# A minibinder against a Pyrenophora stress-response A/B barrel protein

The target, a stress-response A/B barrel domain-containing protein from Pyrenophora (possibly one domain of it): MPKIMRLTLFKLPDQELVKSAIEMYNTLAQDAKKDGKQYIKLSQANAAHEDDRNQGYTLMARCIFESLDDMNYYDKEDEAHLKIKSQFKDKATAPPLVLYTDYHGP

The starting 81-residue binder: NLDRGVPLPVALRVFRRAARDPSVSALADSLRSLEWWDPGPYTARQFLRAFRVIMEIDGVPPARARRIVRRARRLLRRELR

The two are predicted to dock like this:
């Protein structure tokens, strides 16, 4: 089964929240546990460069999982991810855009 | 039966009743924002975990949070029967 690459795009207009989100995503692979073990293969986020085509998105997060089951755990069970979502309560101007595909990289 | 799906309005009603105190009861509204980010369905177990984490972030003392979770779990089990 191929790995899963997930992109999550956020409309966070507050630049301090964007900075905080980057820090949280950059430590997420170390912090997130499934059955006491790290399971996220890559987690990083970066601020979007300004461009008229941004459609208001300010932050892009990228995660790599070994499986859809791991991504579903990330969405529904993981407490480190829940802390990220809780920090942005009422701060984004739209729900995040989430895309995920098969990933055949390292 | 805690692995059965629960609608958000049911979870909110249960957590508000379990918390009793208005300040902690208001924290249940954070579940709206979490489901807004990642739509359901969620199981009762998943909502209980989420509410515990929300109380922890807000600084609710652990003993109080455990009591509220225990009460909420009992109420959710009744909703699922």
């Amino acid at each position: 089964m191929p790995k899963i690459m997930r992109l999550t795009l956020f409309k966070l207009p507050d630049q301090e929240l964007v900075k905080s989100a980057i820090e949280m995503y950059n430590t997420l692979a170390q912090d997130a546990k499934k059955d006491g073990k790290q399971y996220i293969k890559l987690s990083q986020a970066n601020a979007a460069h300004e461009d008229d085509r941004n459609q208001g998105y300010t932050l892009m997060a990228r995660c790599i999982f070994e499986s859809l089951d791991d991504m579903n755990y990330y969405d529904k069970e993981d407490e480190a991810h829940l802390k990220i979502k809780s920090q942005f309560k009422d701060k984004a101007t739209a729900p995040p855009l989430v895309l995920y595909t098969d990933y055949h990289g390292p | 039966n805690l692995d059965r799906g629960v609608p958000l309005p049911v979870a909110l009603r249960v957590f508000r009743r379990a918390a009793r105190d208005p300040s902690v009861s208001a924290l249940a509204d954070s579940l709206r924002s979490l489901e807004w980010w990642d739509p359901g369905p969620y199981t009762a177990r998943q909502f209980l975990r989420a509410f515990r984490v929300i109380m922890e972030i807000d600084g609710v003392p652990p003993a109080r949070a455990r009591r509220i979770v225990r009460r909420a779990r009992r109420l959710l089990r009744r909703e699922l029967r």

The site spans the target's helical residues from Y73 to Q87, the loop from K89 to P96, and nearby strand residues R6, T8, F10 and V98. The binder meets it with helix 2, helix 3 and the loop between them. All structures, and all gains, losses and ties in binding, are computed rather than measured.

Each design is compared with the reference, the best design up to that point, and its changes are discarded unless it takes over that role. Changed residues always belong to the binder.

## Helix 3

R49Y is predicted to weaken binding. The starting arginine forms a salt bridge with target E77, hydrogen bonds to its backbone and lies against E79. The variant cannot be placed reliably, but removing a positive charge beside these glutamates is a plausible cause.

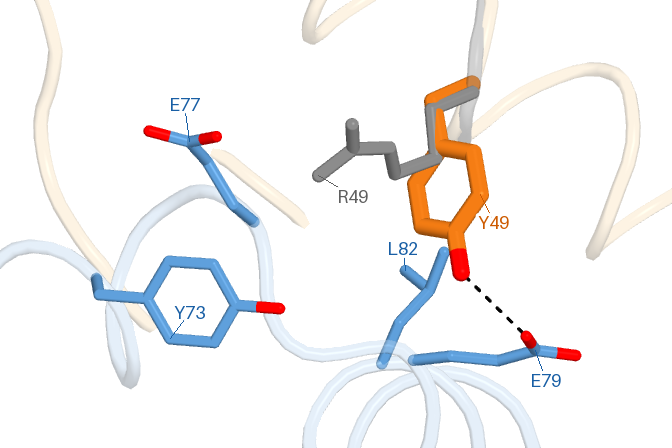
R49Y near target Y73, E77, E79 and L82, with the old side chain gray, the new one orange and target residues blue. Here and below, any dashes link polar atoms that lie close in one sampled model; a bond that most other predictions lack is treated as absent in the text.

F47Y is predicted to be harmless, with no clear gain. Neither ring makes lasting contact with the target, so the added hydroxyl has no evident partner there. The starting design remains the reference.

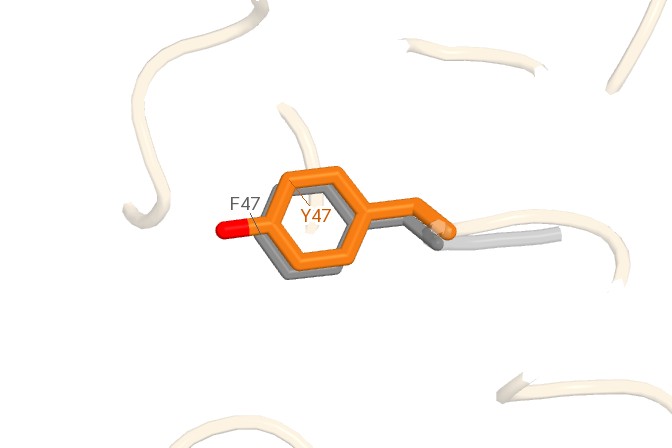
F47Y, with no target residue close enough to be drawn.

## The loop between helices 2 and 3

Together, W37E and D38S are expected to enhance affinity greatly. W37 rests against target F10, K85, F88 and P96. Glutamate gives up the aromatic contacts but forms a salt bridge with target R6, hydrogen bonds to H81 and touches T8, K85 and P96, although it sits near the like charge of D75.

At position 38, serine trades aspartate's salt bridge with target K76 for hydrogen bonds to K85 and to the side chain and backbone of D75, while removing a negative charge beside D75. This design alone cannot apportion the credit. Both changes enter the reference.

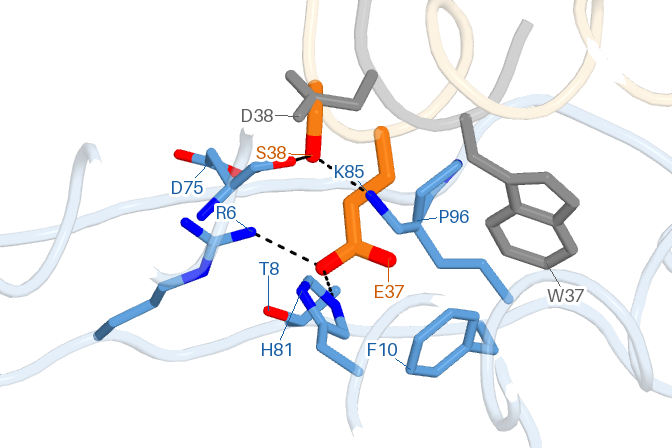
W37E and D38S near target R6, T8, F10, D75, H81, K85 and P96.

With E37L, the design is a much poorer predicted binder. Leucine still touches target K85 and P96 but cannot bond to R6 or H81, and binder S38 loses its hydrogen bond to the D75 backbone. Nonpolar contact seems a poor substitute for these polar interactions.

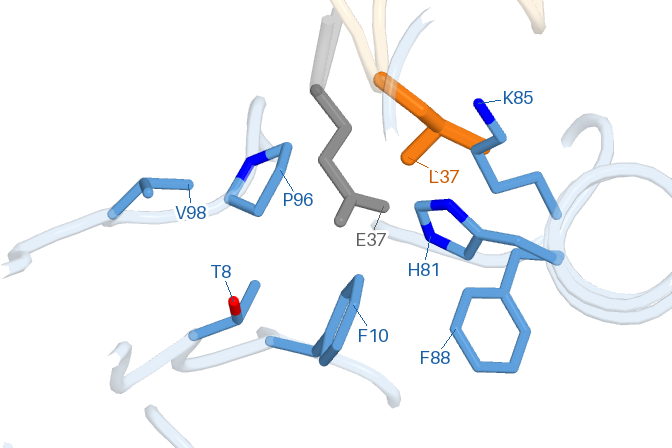
E37L near target T8, F10, H81, K85, F88, P96 and V98.

E37W is predicted to bind worse. Tryptophan lies against target F10, K85, F88, A92 and P96, but the links to R6 and H81 disappear. Because S38 is retained, this reversal suggests that glutamate itself contributes to the earlier gain.

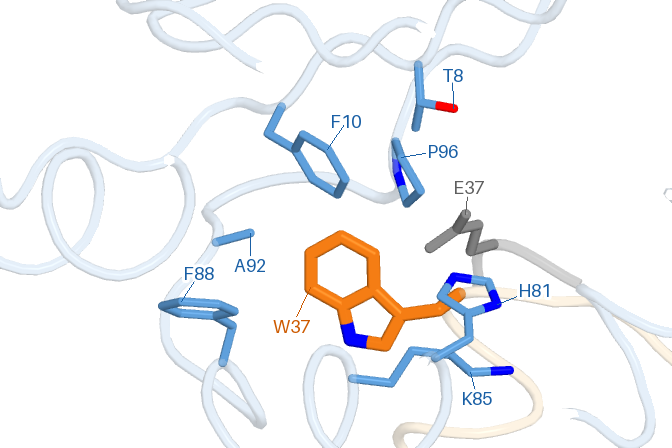
E37W near target T8, F10, H81, K85, F88, A92 and P96.

Y42L is expected to reduce affinity sharply. Both residues contact target K76, so the local contacts explain little. Binder S38 loses its hydrogen bonds to D75, and S30 its bond to K89, hinting that the tyrosine ring helps position the binder.

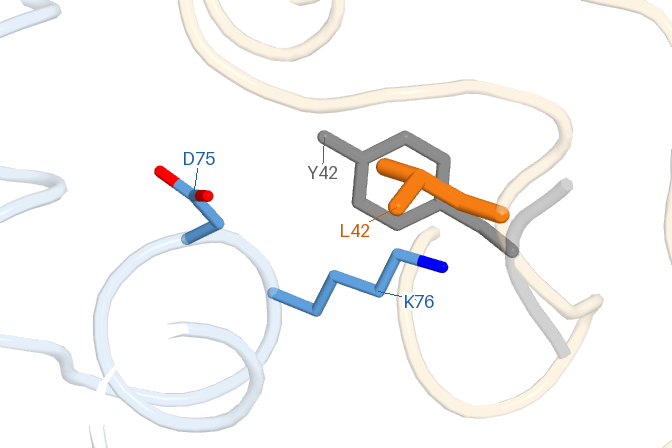
Y42L near target D75 and K76.

## Contacts around target D75 and E79

R49Y, now alongside E37 and S38, is predicted to be very harmful. Tyrosine touches and hydrogen bonds to target E79, but arginine's salt bridge with E77 is gone. A neutral hydrogen bond apparently cannot replace charge pairing on this acidic patch.

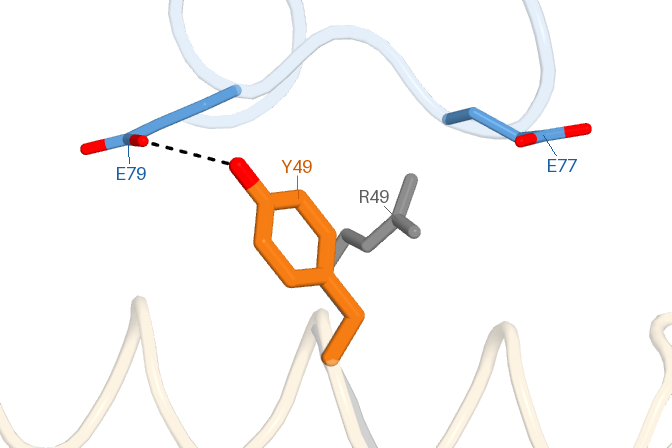
R49Y near target E77 and E79.

V53Q makes a poorer predicted binder. Glutamine keeps valine's contacts with target E79 and L82 and adds a hydrogen bond to the E79 backbone, while binder S30 loses its bond to K89. A compact nonpolar side chain may suit the surface of L82 better than a flexible amide.

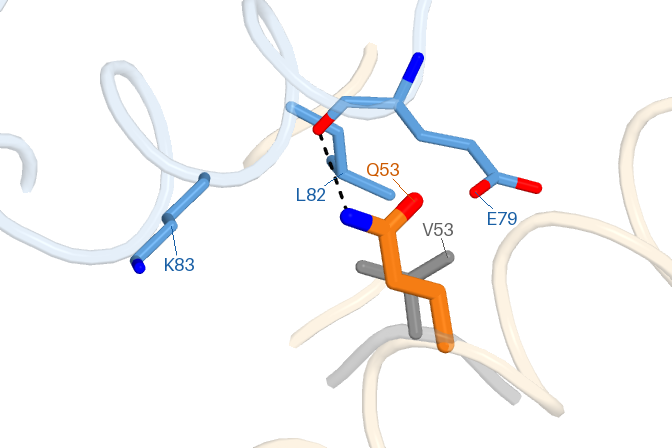
V53Q near target E79, L82 and K83.

E37R is predicted to weaken binding greatly. No dependable binding arrangement emerges, so its contacts are unknown. Repulsion is a reasonable inference, since a positive side chain replaces one that pairs with target R6 and lies against K85.

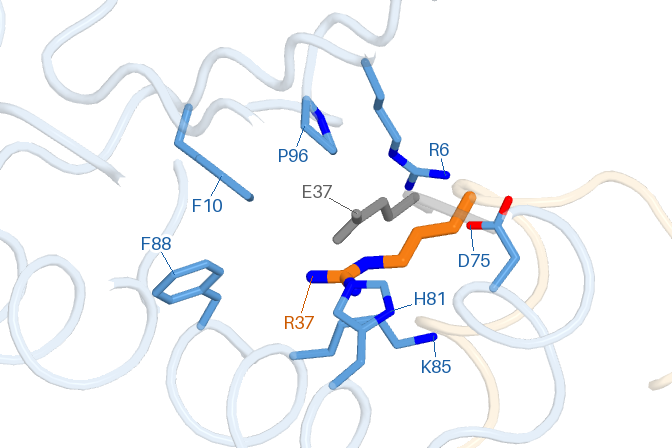
E37R laid onto the reference pose, near target R6, F10, D75, H81, K85, F88 and P96.

With P39L, the design is predicted to bind much worse. Proline only grazes target K76, and leucine only grazes K76 and Y100. However, binder E37 loses contact with T8 and P96, and W36 with A94. Proline's rigid ring may hold the loop in a shape that seats those neighbors.

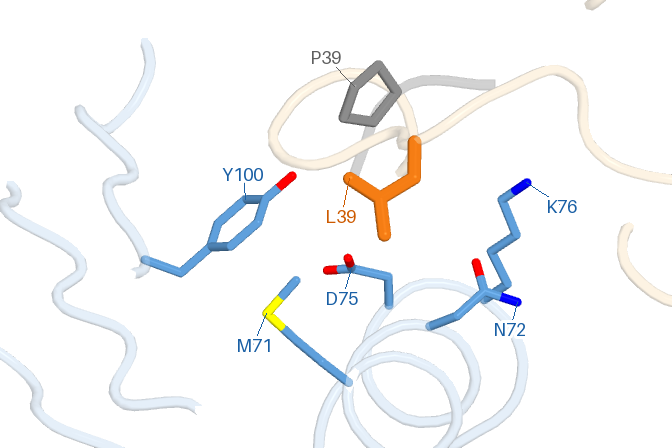
P39L, with the old binder laid onto the new pose, near target M71, N72, D75, K76 and Y100.

S38N is expected to reduce affinity substantially. Asparagine still touches target D75 but makes none of serine's hydrogen bonds to D75 or K85. Polarity alone seems insufficient, and the short reach of the serine hydroxyl probably matters.

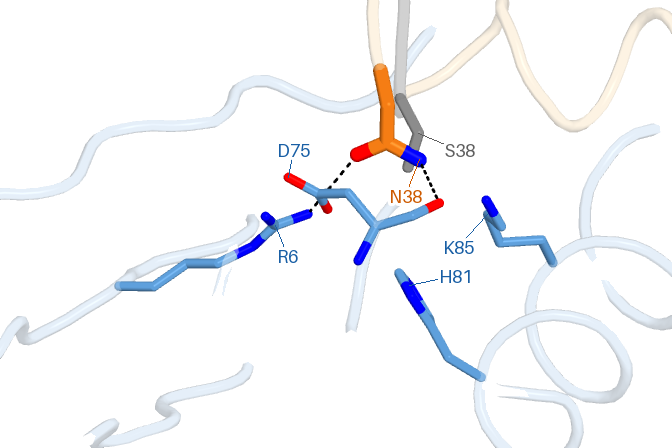
S38N near target R6, D75, H81 and K85.

## Helices 2 and 3 and the connecting loop

I54Y is predicted to be helpful. Isoleucine scarcely reaches target S86, whereas tyrosine lies against both S86 and K89. Binder R49 and A50 also gain contact with L82, while S30 exchanges its hydrogen bond to K89 for simple contact. The larger ring plausibly fills spare room at the interface. Y54 joins the reference.

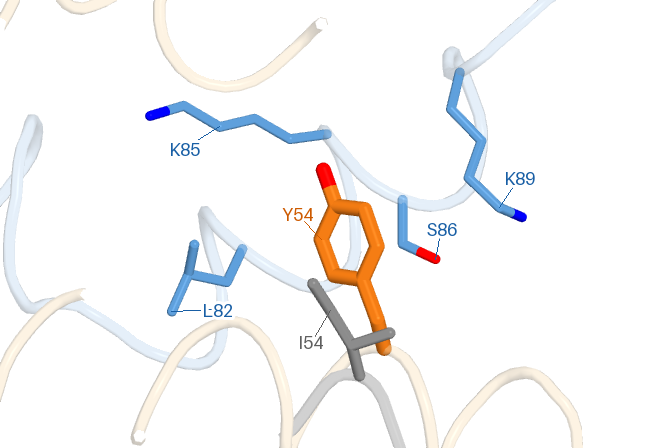
I54Y near target L82, K85, S86 and K89.

E37I is predicted to bind worse. Like leucine, isoleucine touches target K85 and P96 without bonding to R6 or H81, and binder S38 again loses its bond to the D75 backbone. New contacts from binder L34 to L82 and K85 apparently do not compensate.

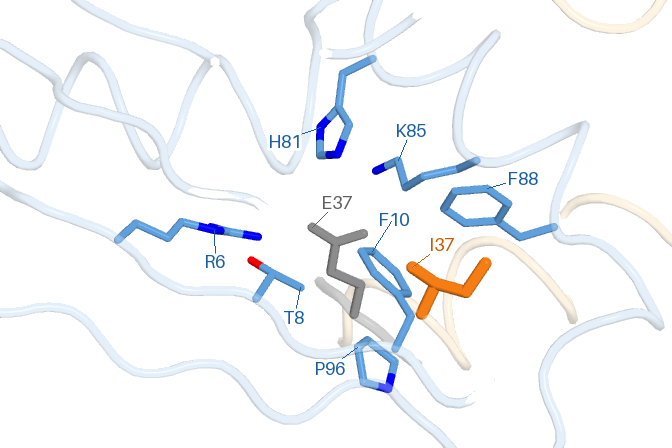
E37I near target R6, T8, F10, H81, K85, F88 and P96.

In the Y54 background, E37W is a far poorer predicted binder. Tryptophan again exchanges the bonds to target R6 and H81 for contact with F10, F88 and A92. Binder Y54 also loses contact with K89, which may explain the larger penalty this time.

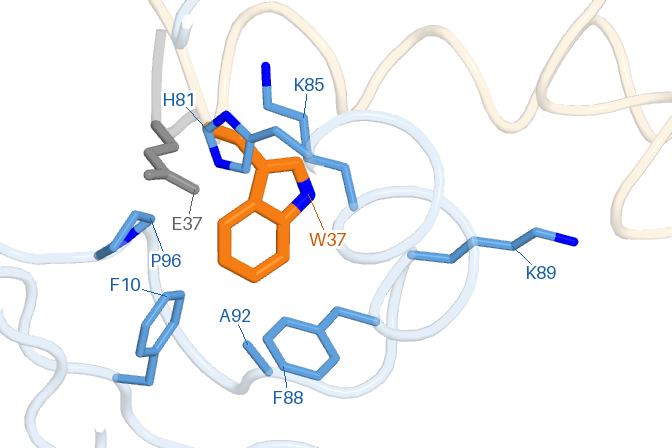
E37W near target F10, H81, K85, F88, K89, A92 and P96.

The pair W36Q and Q46R is predicted to weaken binding severely. In the reference, W36 covers target A92, A94 and P95, and Q46 hydrogen bonds to E77. The variant's placement is too uncertain to interpret. Losing a broad ring over a nonpolar loop could be costly, but neither change is tested alone.

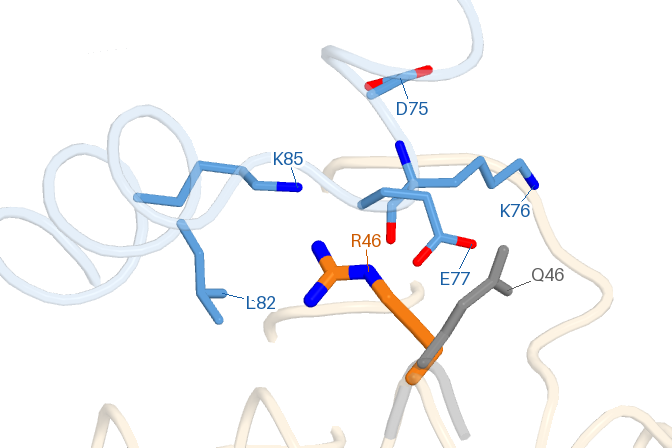
Q46R near target D75, K76, E77, L82 and K85.

E37N is predicted to be strongly harmful. The residue touches target P96 and makes a hydrogen bond with R6 involving backbone atoms, but the salt bridge and the bond to H81 are lost. The position appears to need glutamate's charge, perhaps also its length.

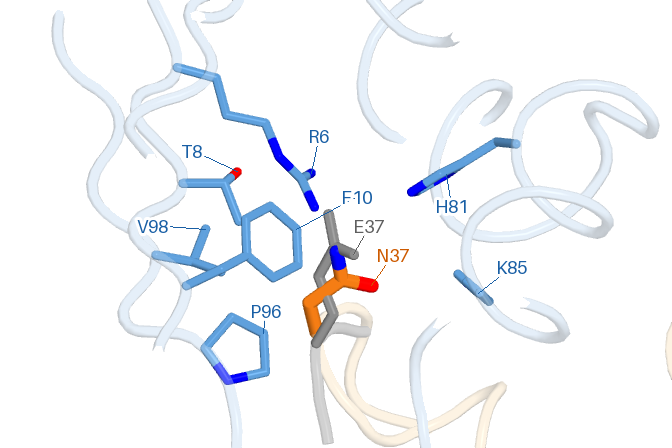
E37N near target R6, T8, F10, H81, K85, P96 and V98.

## Along the target surface from D75 to Q87

I57A is expected to enhance affinity. Isoleucine presses against target K83 and S86, while alanine only brushes K83, S86 and Q87. The contacts do not explain the gain, though less crowding or alanine's preference for helices could contribute. A57 is carried into the reference.

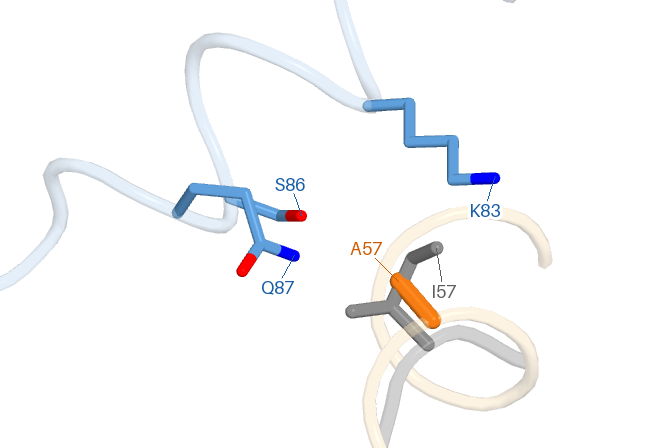
I57A near target K83, S86 and Q87.

With Y54 and A57 present, R49Y is predicted to bind far worse. Arginine here forms salt bridges with target E77 and E79 and hydrogen bonds to the E77 backbone. Tyrosine keeps contact with E79 and L82 and hydrogen bonds to E79, but offers no charge. A new salt bridge from binder D58 to K89 does not make up the loss.

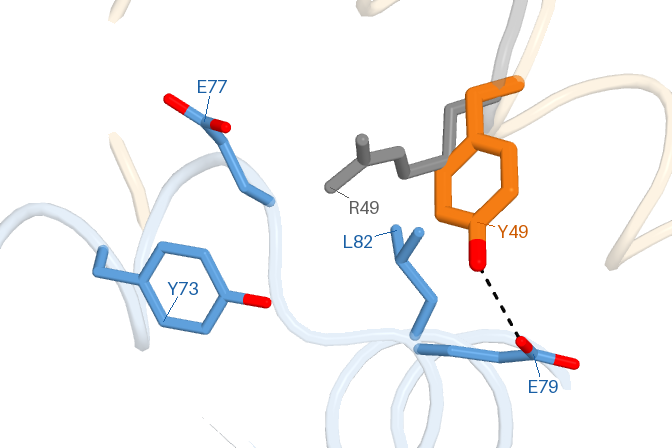
R49Y near target Y73, E77, E79 and L82.

S38D is predicted to weaken binding. Aspartate recovers its salt bridge with target K76, but puts a negative charge beside D75 and forfeits serine's hydrogen bonds. Binder P41 also loses its backbone hydrogen bond with K76. Since E37 is retained, this reversal suggests that serine makes its own contribution.

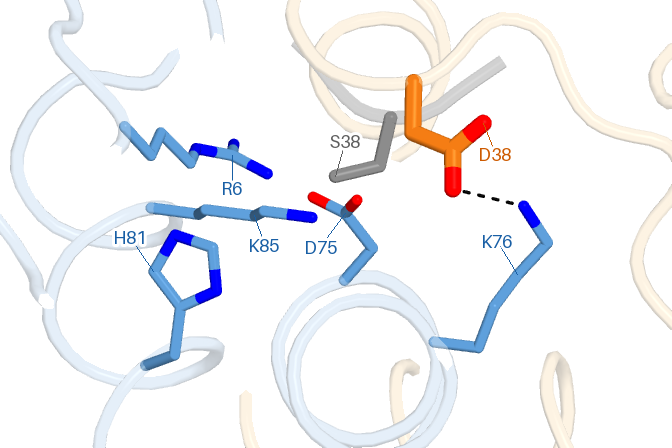
S38D near target R6, D75, K76, H81 and K85.

## The whole interface

The best design carries W37E, D38S, I54Y and I57A. It is predicted to bind far better than the starting design, and its interface is modelled with confidence.

Its sequence: NLDRGVPLPVALRVFRRAARDPSVSALADSLRSLEWESPGPYTARQFLRAFRVYMEADGVPPARARRIVRRARRLLRRELR

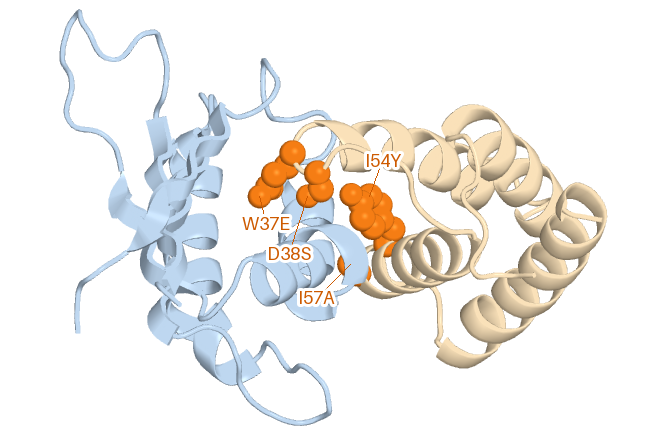
The final complex, with the target pale blue, the binder pale orange and side chains that differ from the start as orange spheres.

In the binder's loop, the predictions favor glutamate at 37 to engage target R6 and H81, and serine at 38 to hydrogen bond with D75 and K85. P39 and Y42 are best retained, possibly because they position these residues.

On helix 3, they favor arginine at 49 against target E77 and E79, compact nonpolar valine at 53 against L82, tyrosine at 54 against S86 and K89, and a small alanine at 57. The model also pairs binder R52 with E79, Q46 with E77, and W36 with the loop from A92 to P96, although these are not tested individually.

The predictions argue against nonpolar, aromatic, amide or positive replacements at 37, aspartate or asparagine at 38, leucine at 39 or 42, tyrosine at 49, glutamine at 53, and W36Q combined with Q46R. Overall, they favor complementary charges and well-placed hydrogen bonds, with added bulk where the target appears to leave room.